# Nanobody design review: Endonuclease V

The surface under review on Endonuclease V from Dehalococcoides mccartyi consists mainly of a beta strand and a neighbouring helix, bordered by loops. It mixes hydrophobic side chains with charged ones, many of them acidic.

Target sequence: MNVKIKKLHNWDMTPTEAILLQRELAQKVSACGTLSSISLVAGADVWHSRTSGMGRAAVVVLSYPDMNLVEVSRSEGDCHIPYIPGLLSFREMPLLLSAFEGLESMPDFILMDGQGLAHPRRLGIASHLGLFLNKPVIGCAKSRLVGEYAPLADEAGSYSDLYHNSQLVGRVLRTRRGVNPLFISVGHKICLEEACSRVADCCRGYRLPEPLRHAHLAAAQLI

Starting nanobody: EVQLVESGGGLVQPGGSLRLSCAASGFTFEISGMSWVRQAPGKGLEWVSEIGSTGSSTKYADSVEGRFTISRDNAKNTLYLQMNSLRPEDTAVYYCAKKDEVFRRGQRRFGSRGQGTLVTVSS

This is the structural model for those sequences.
Amino acid sequence: MNVKIKKLHNWDMTPTEAILLQRELAQKVSACGTLSSISLVAGADVWHSRTSGMGRAAVVVLSYPDMNLVEVSRSEGDCHIPYIPGLLSFREMPLLLSAFEGLESMPDFILMDGQGLAHPRRLGIASHLGLFLNKPVIGCAKSRLVGEYAPLADEAGSYSDLYHNSQLVGRVLRTRRGVNPLFISVGHKICLEEACSRVADCCRGYRLPEPLRHAHLAAAQLI
Amino acid sequence: EVQLVESGGGLVQPGGSLRLSCAASGFTFEISGMSWVRQAPGKGLEWVSEIGSTGSSTKYADSVEGRFTISRDNAKNTLYLQMNSLRPEDTAVYYCAKKDEVFRRGQRRFGSRGQGTLVTVSS
């Protein structure tokens, strides 16, 4: 029926406690798995007010592979924690989880605007989300947080592997010719090759794959 | 299933006070934003107040600011509305609501709300 939220920890903690928790939780992330029998994909994003400390999470469910809109779930609330690189999930997750809990549809996998394993402690928001949902999640970030990669060609489909401290943590994929690439990383319960293939399957001529493009619009209340 | 049960309403004289409670179950209360809305006799729903998941962020409608205080106890899964300096125009059924919105099959559904508790402010 509804998406179930695991209760892994409370959200009231210091940055030092959050970093320790990230190291613990990262050990539970699975970078293994392929997807079968897929009919629904979700995209997720969080919008922040510049002036009020308010945030809004949006989760959009699309049919797969047709990319037709099925459901939108939004939640609003406070986002008082300032942005600290590497701690994004502690800022955004309560709103995001609330929006997922409101879904009636059951997505088979999720694209999250943010990093998965491509993170200093290997627990970006996509990985953190995947643990709470116990579902396949793929991180699709618009900018690099960690790691290095070889230059890409301008053609759509061009890619380079993303390495941090000699570890493969993601893939940089040009989804649209001449436009900045996306930083794809495993969140949870999916291997990197499958994650990249599924992101590509969701693209329809824009930089962002359709689930994330719709989630961005829904978080901004344009749909 | 989401359940919200309001209580604490009643008859009170102008200038008086009431405290409303909302017992919540069937969802993860501590990560959810919450609100109070009200419906005066013969009128539509009016947003009254909202509170973020931690309780640190609150907002109020202009008509109640300074008189009403929203609060929550996450350990007890309970939302509160302290209403002071009550006026006849505050007479309404007050509903506790989960702050979310779902759009599906061309239909917009706002977050679950309870059955409400009646507040009557009259001499």

All structures and affinity changes described here are computed, and none is measured. Numbering is sequential along each chain and follows no antibody scheme. Each design is built from and compared with the template, meaning the best design so far.

## 1. G52N

Asparagine replaces Gly52 in the binder's CDR2. The starting template has no reliably modelled placement on the target, so the glycine's contacts are unknown. The mutation is expected to reduce affinity. Placement stays uncertain, leaving no contacts to explain the loss.

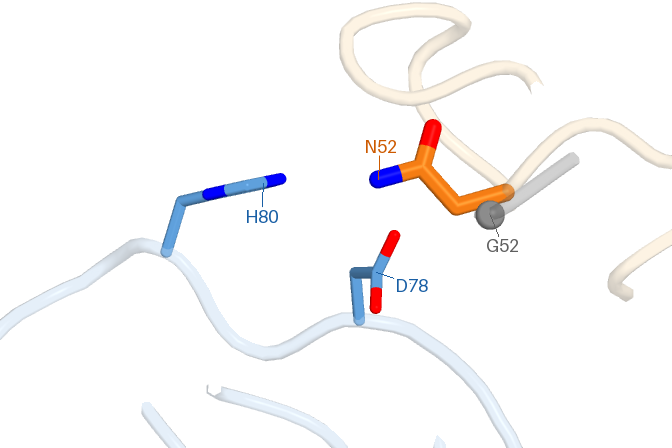
G52N near target Asp78 and His80, with the old residue in gray, the new one in orange and target residues in blue. In every panel, a dashed line is a polar contact in that particular model; the description keeps to bonds found in a majority of the models.

## 2. V102L

In CDR3, Val102, which has no assignable partner, becomes the larger leucine. This is expected to reduce affinity. The nanobody still lacks a dependable position, so the cause is unclear and the template stays.

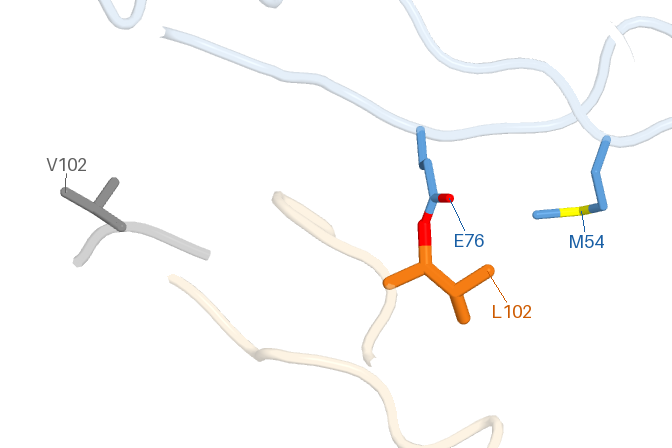
V102L beside target Met54 and Glu76, with the old binder overlaid on the new pose.

## 3. I31L/E101Y/V102H

This design reshapes Ile31 in CDR1 and puts aromatic rings in place of Glu101 and Val102 in CDR3. None of the three has established contacts. Together the mutations are expected to reduce affinity. With the binding mode unresolved, none can be singled out.

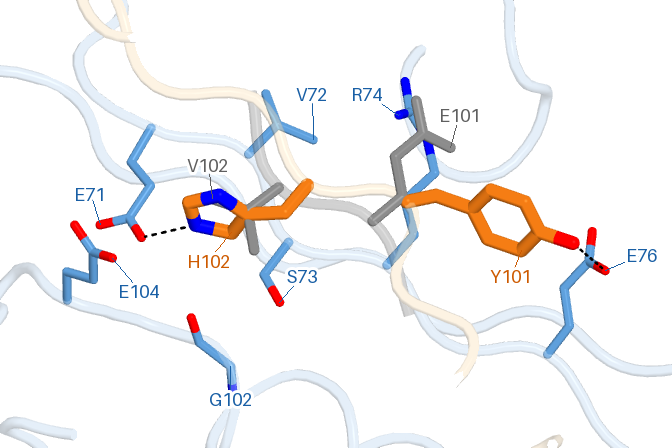
E101Y and V102H along target Glu71 to Arg74, with Glu76 and Glu104 also drawn.

## 4. G52D

Binder Gly52, whose partners are undefined, takes on a negative charge as aspartate. Reduced affinity is expected. No trustworthy complex emerges to suggest why, and the starting sequence remains the template.

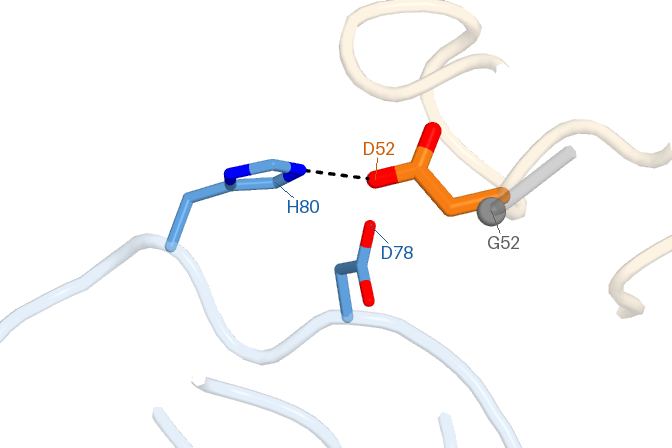
G52D with target Asp78 and His80.

## 5. G33F

Phenylalanine replaces Gly33 in CDR1, another residue without assignable contacts. The mutation is expected to enhance affinity, and this design becomes the template.

The nanobody now has a defined position, with Phe33 lying against target Glu76 and Gly77 on the strand and Pro94 and Leu95 on the helix. A side chain here probably fills space that glycine leaves empty, and the ring suits the nonpolar helix residues.

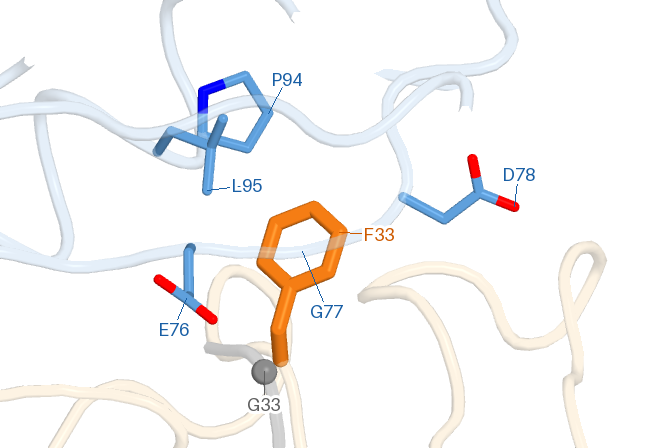
G33F among target Glu76, Gly77, Asp78, Pro94 and Leu95.

## 6. E30D

Glu30 in CDR1, which forms a salt bridge with target Lys7, is shortened to aspartate. The change is expected to reduce affinity and is not kept.

Asp30 retains the bridge and rests against the lysine, but binder Lys99, Asp100 and Glu101 lose their packing on target Glu76, Ser75 and Arg74, respectively. In this template, the shorter link may shift the nanobody at the expense of CDR3.

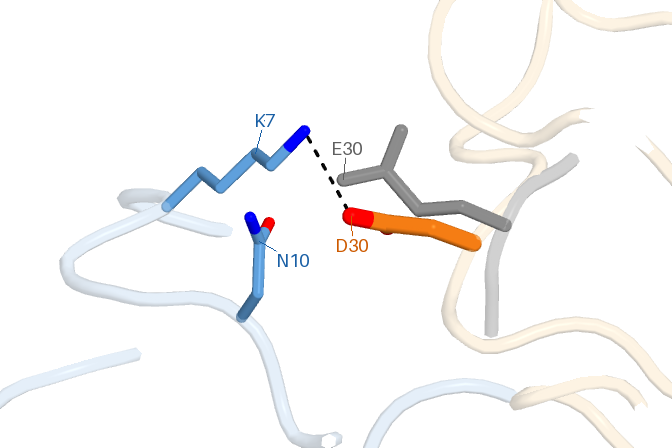
E30D next to target Lys7 and Asn10.

## 7. F33N

Binder Phe33, in contact with target Glu76, Gly77, Pro94 and Leu95, becomes asparagine. A slight reduction in affinity is expected, so phenylalanine stays.

Asn33 keeps the strand contacts and hydrogen-bonds to the backbone of target Glu76, but no longer reaches the helix. Binder Ser56 and Lys98 gain hydrogen bonds to target His80 and Ser98, while binder Lys59 trades packing on target Asp78 for a salt bridge. These polar gains may offset much of the ring's loss.

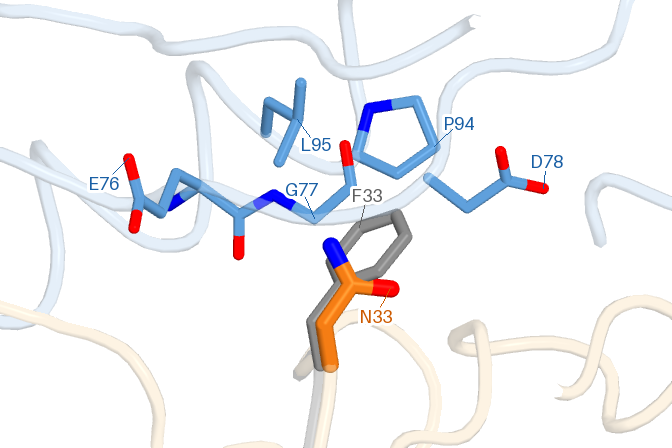
F33N with target Glu76 to Asp78, Pro94 and Leu95.

## 8. T54I/D100G/V102T

Thr54 in CDR2 has no stable partner, while in CDR3 Asp100 rests on target Ser75 and Val102 on target Glu71 and Ser73. Replacing them with isoleucine, glycine and threonine is expected to enhance affinity, and all three mutations enter the template.

Binder Ile54 grazes target Trp11, Gly100 grazes target Arg74, and Thr102 holds on to target Ser73. Binder Lys99 loses its packing on target Glu76. These contacts do not explain the gain, and no single mutation can take the credit.

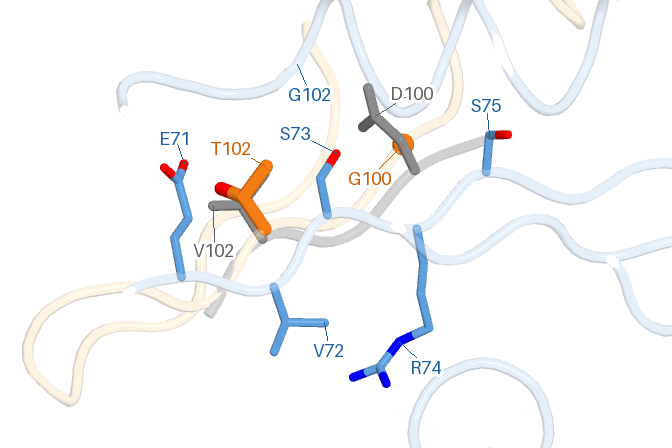
D100G and V102T alongside target Glu71 to Ser75 and Gly102.

## 9. E30D

Aspartate replaces binder Glu30 in the updated template, where the glutamate only brushes target Lys7. Here the mutation is expected to reduce affinity sharply.

Asp30 makes a salt bridge to the lysine, and binder Thr28, Phe33 and Lys99 add packing, yet binder Arg104 loses its salt bridge to target Glu71. A closer fit at CDR1 may again come at a cost to CDR3. The template is unchanged.

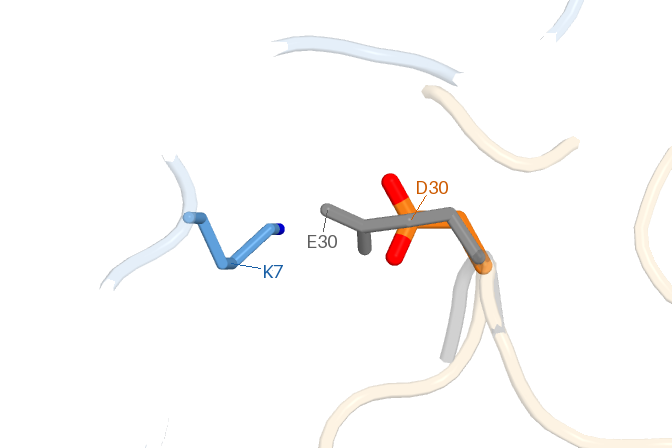
E30D facing target Lys7.

## 10. T28K

Thr28 in CDR1 hydrogen-bonds to target Glu101 through both its backbone and its side chain. Substituting lysine is expected to reduce affinity greatly, and the nanobody can no longer be placed reliably. Although lysine complements the glutamate's charge, it probably cannot reproduce the close geometry of threonine's paired bonds.

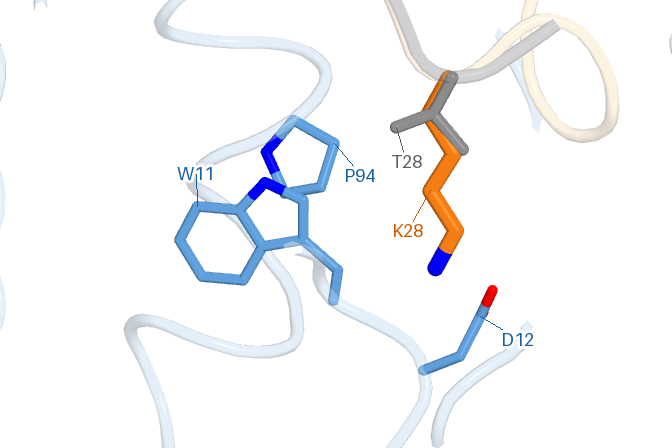
T28K near target Trp11, Asp12 and Pro94, with the old binder superimposed on the new pose.

## 11. I31M

Methionine takes the place of binder Ile31, which sits against Pro94 and Leu97 on the target helix. A large reduction in affinity is expected, and the modelled complex becomes uncertain. This hydrophobic patch may need a compact, branched side chain, which the long and flexible methionine does not supply.

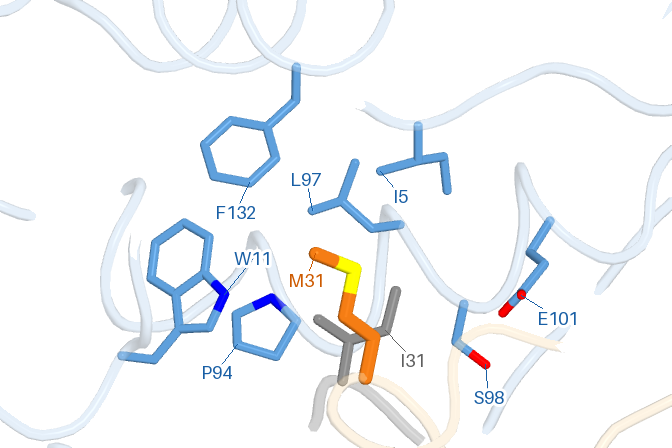
I31M amid target residues including Ile5, Trp11, Pro94 and Leu97.

## 12. G52N

Binder Gly52, now in marginal contact with target Asp78, becomes asparagine. The mutation is expected to enhance affinity substantially and joins the template.

Asn52 itself only skims target Asp78 and His80. Elsewhere, binder Ile31 reaches target Ile5 and binder Lys99 hydrogen-bonds to the backbone of target Glu76, while binder Lys59 stops packing on target Asp78. The benefit may be indirect. Given the opposite outcome in design 1, it seems to depend on mutations acquired since.

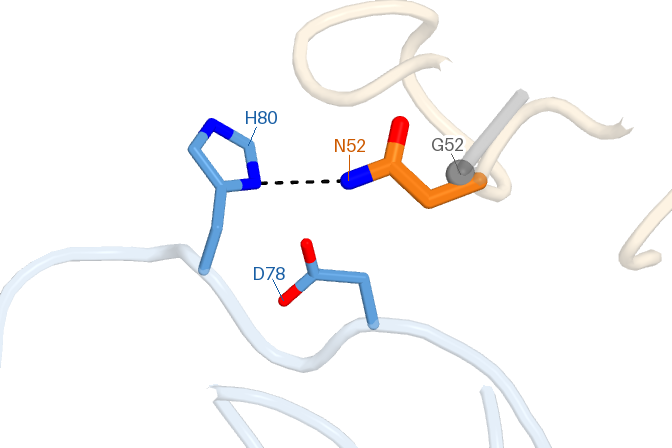
G52N beside target Asp78 and His80.

## 13. E30M

Binder Glu30, salt-bridged to target Lys7 in this template, becomes the uncharged methionine. Affinity is expected to stay about the same, and the template stands. Met30 gives up the bridge and only lightly touches target His9, which suggests that the charge pair adds little here.

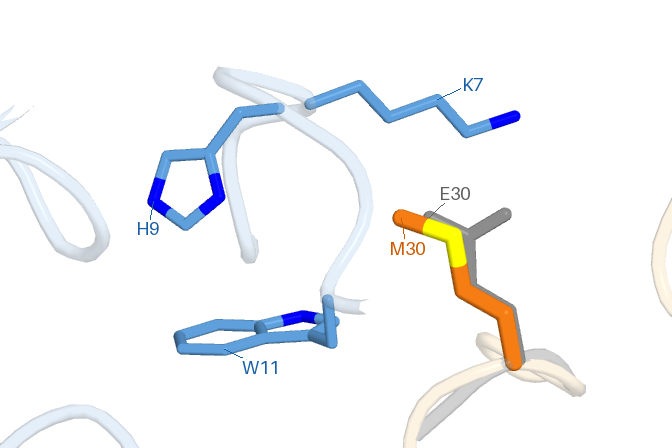
E30M with target Lys7, His9 and Trp11.

## 14. F103E

Phe103 in CDR3 pairs with target Val72 through a hydrogen bond between their backbones. Changing it to glutamate is expected to have little effect on affinity, and the mutation is not adopted.

Glu103 keeps the bond, probably because it needs no particular side chain. Gains elsewhere, including a salt bridge from binder Lys59 to target Asp78, may balance contacts lost by binder Ile31, Lys99 and Arg104.

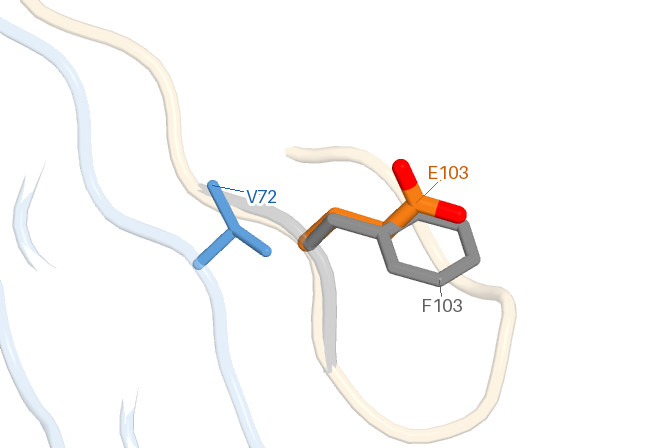
F103E opposite target Val72.

## 15. E30D

With Asn52 present in the binder, Glu30 and its salt bridge to target Lys7 are tested against aspartate. Expected affinity is essentially unchanged, so glutamate stays. Asp30 preserves the bridge and, unlike in designs 6 and 9, no CDR3 contact is lost. This supports the inference that the earlier penalties arise elsewhere in the interface.

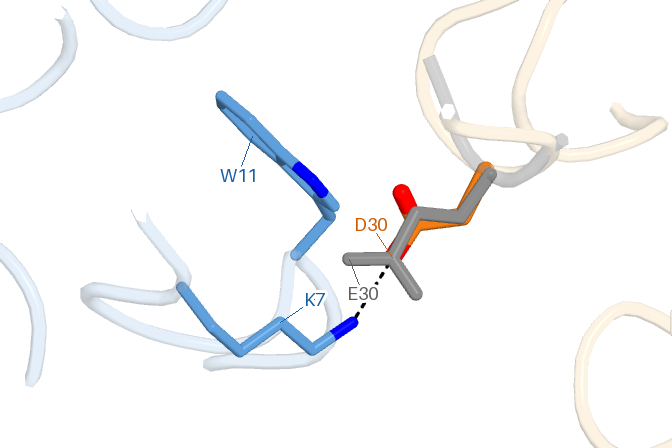
E30D near target Lys7 and Trp11.

## 16. R108L

Leucine replaces Arg108 in CDR3, which lies close to the like charge of target Arg74. The mutation is expected to reduce affinity markedly.

Leu108 finds no lasting partner. Binder Arg109 loses its salt bridge to target Glu104 and binder Ile31 leaves target Pro94, although binder Glu30 and Ile54 gain packing. Despite the apparent repulsion, Arg108 may help hold CDR3 in shape, and it remains in the template.

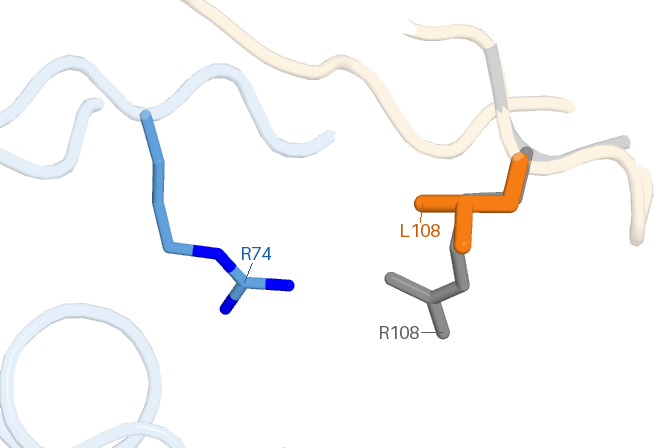
R108L next to target Arg74.

## 17. K59H/R104M/R105L

Three positively charged binder residues change together. Lys59 lightly contacts target Met54 and Asp78, Arg104 packs against and salt-bridges target Glu71 and Glu104, and Arg105 brushes target Val70. The combination is expected to reduce affinity severely, and no dependable placement remains. Losing the Arg104 bridges is a plausible cause, but no design isolates it.

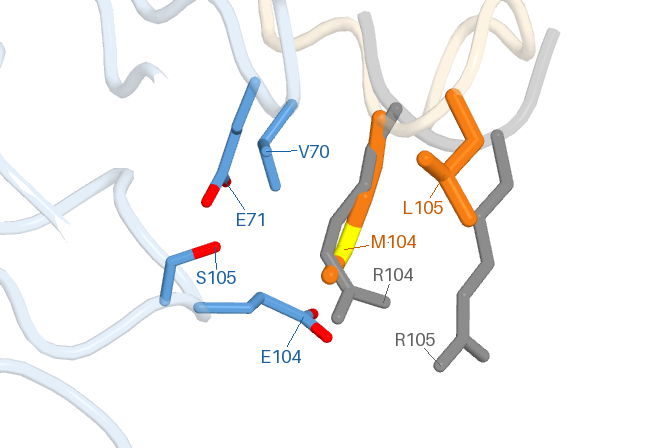
R104M and R105L with target Val70, Glu71, Glu104 and Ser105.

## 18. I31V/F33S/F103V

Three binder side chains shrink. Ile31 contacts target Ile5, Trp11, Pro94 and Leu97, Phe33 spans the strand and helix, and Phe103 shares a backbone bond with target Val72. This design is expected to reduce affinity and is set aside.

Val31 touches target Pro94, Leu97 and Ser98 but misses the loop residues. Ser33 exchanges the ring's packing for a hydrogen bond to the backbone of target Glu76, which binder Lys99 no longer bonds. Val103 keeps its pairing. Thinner hydrophobic coverage by CDR1 may be responsible, though the effects cannot be separated.

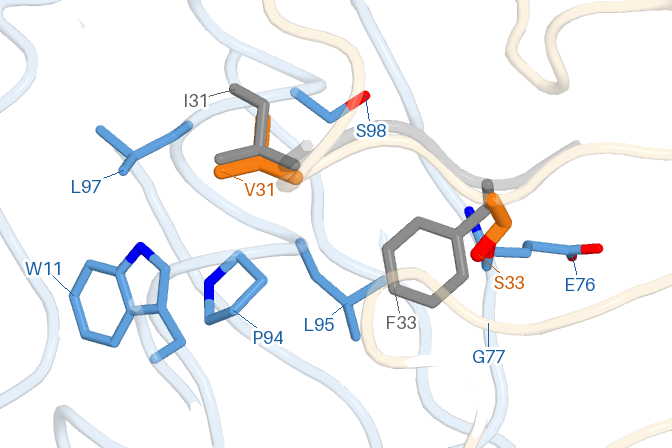
I31V and F33S among target residues including Trp11, Glu76, Pro94 and Leu97.

## 19. F103Y

Binder Phe103, backbone-bonded to target Val72, gains a hydroxyl as tyrosine. No appreciable change in affinity is expected, and the template is retained.

The bond persists, again suggesting that the main chain matters most here. Binder Phe27, Ser57 and Lys59 gain contacts with target Met1, His80 and Asp78, perhaps offsetting the links that binder Lys99 and Arg109 lose to target Glu76 and Glu104.

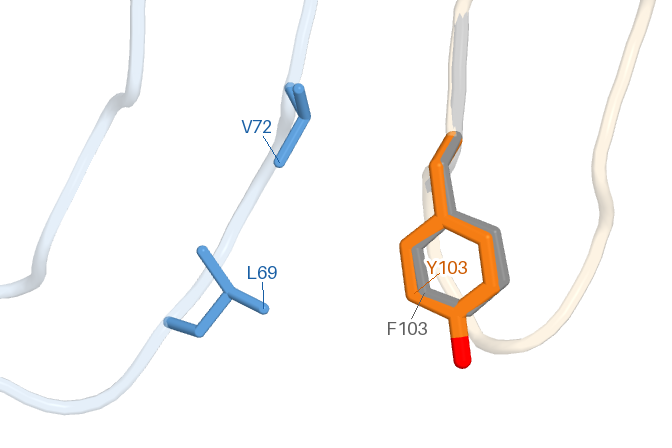
F103Y beside target Leu69 and Val72.

## The best design and what the target favors

Design 12 ranks best overall. It carries G33F/G52N/T54I/D100G/V102T, which together are expected to enhance affinity greatly over the start.

Final sequence: EVQLVESGGGLVQPGGSLRLSCAASGFTFEISFMSWVRQAPGKGLEWVSEINSIGSSTKYADSVEGRFTISRDNAKNTLYLQMNSLRPEDTAVYYCAKKGETFRRGQRRFGSRGQGTLVTVSS

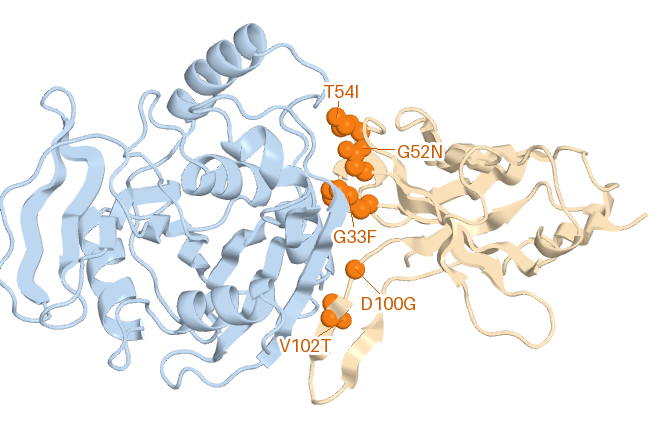
The whole final complex, with the target in pale blue, the binder in pale orange and side chains that differ from the start as orange spheres.

In CDR1, the predictions favor a short hydrogen-bonding Thr28 against target Glu101, a branched hydrophobic Ile31 against target Ile5, Trp11, Pro94 and Leu97, and Phe33 across the strand and helix, with asparagine a close second there. In CDR2, they favor Asn52 once the other retained mutations are present. Nearby, binder Ile54 and Ser57 cover target His80, and the serine hydrogen-bonds to target Asp78.

The favored CDR3 runs along the target strand. Binder Glu101 and Phe103 make backbone bonds to target Arg74 and Val72, with the glutamate adding a salt bridge to that arginine. Binder Lys99 bonds to the backbone of target Glu76, and binder Thr102 rests on target Ser73. Positive charge appears to suit the acidic patch, where binder Arg104 engages target Glu71 and Glu104 and binder Arg109 also pairs with the latter.

In the final template, binder positions 30 and 103 tolerate the single substitutions tried. The predictions argue against lysine at 28, methionine at 31, shrinking 31, 33 and 103 together, and hydrophobic replacements for the CDR3 arginines tested, even where an arginine sits near a like charge.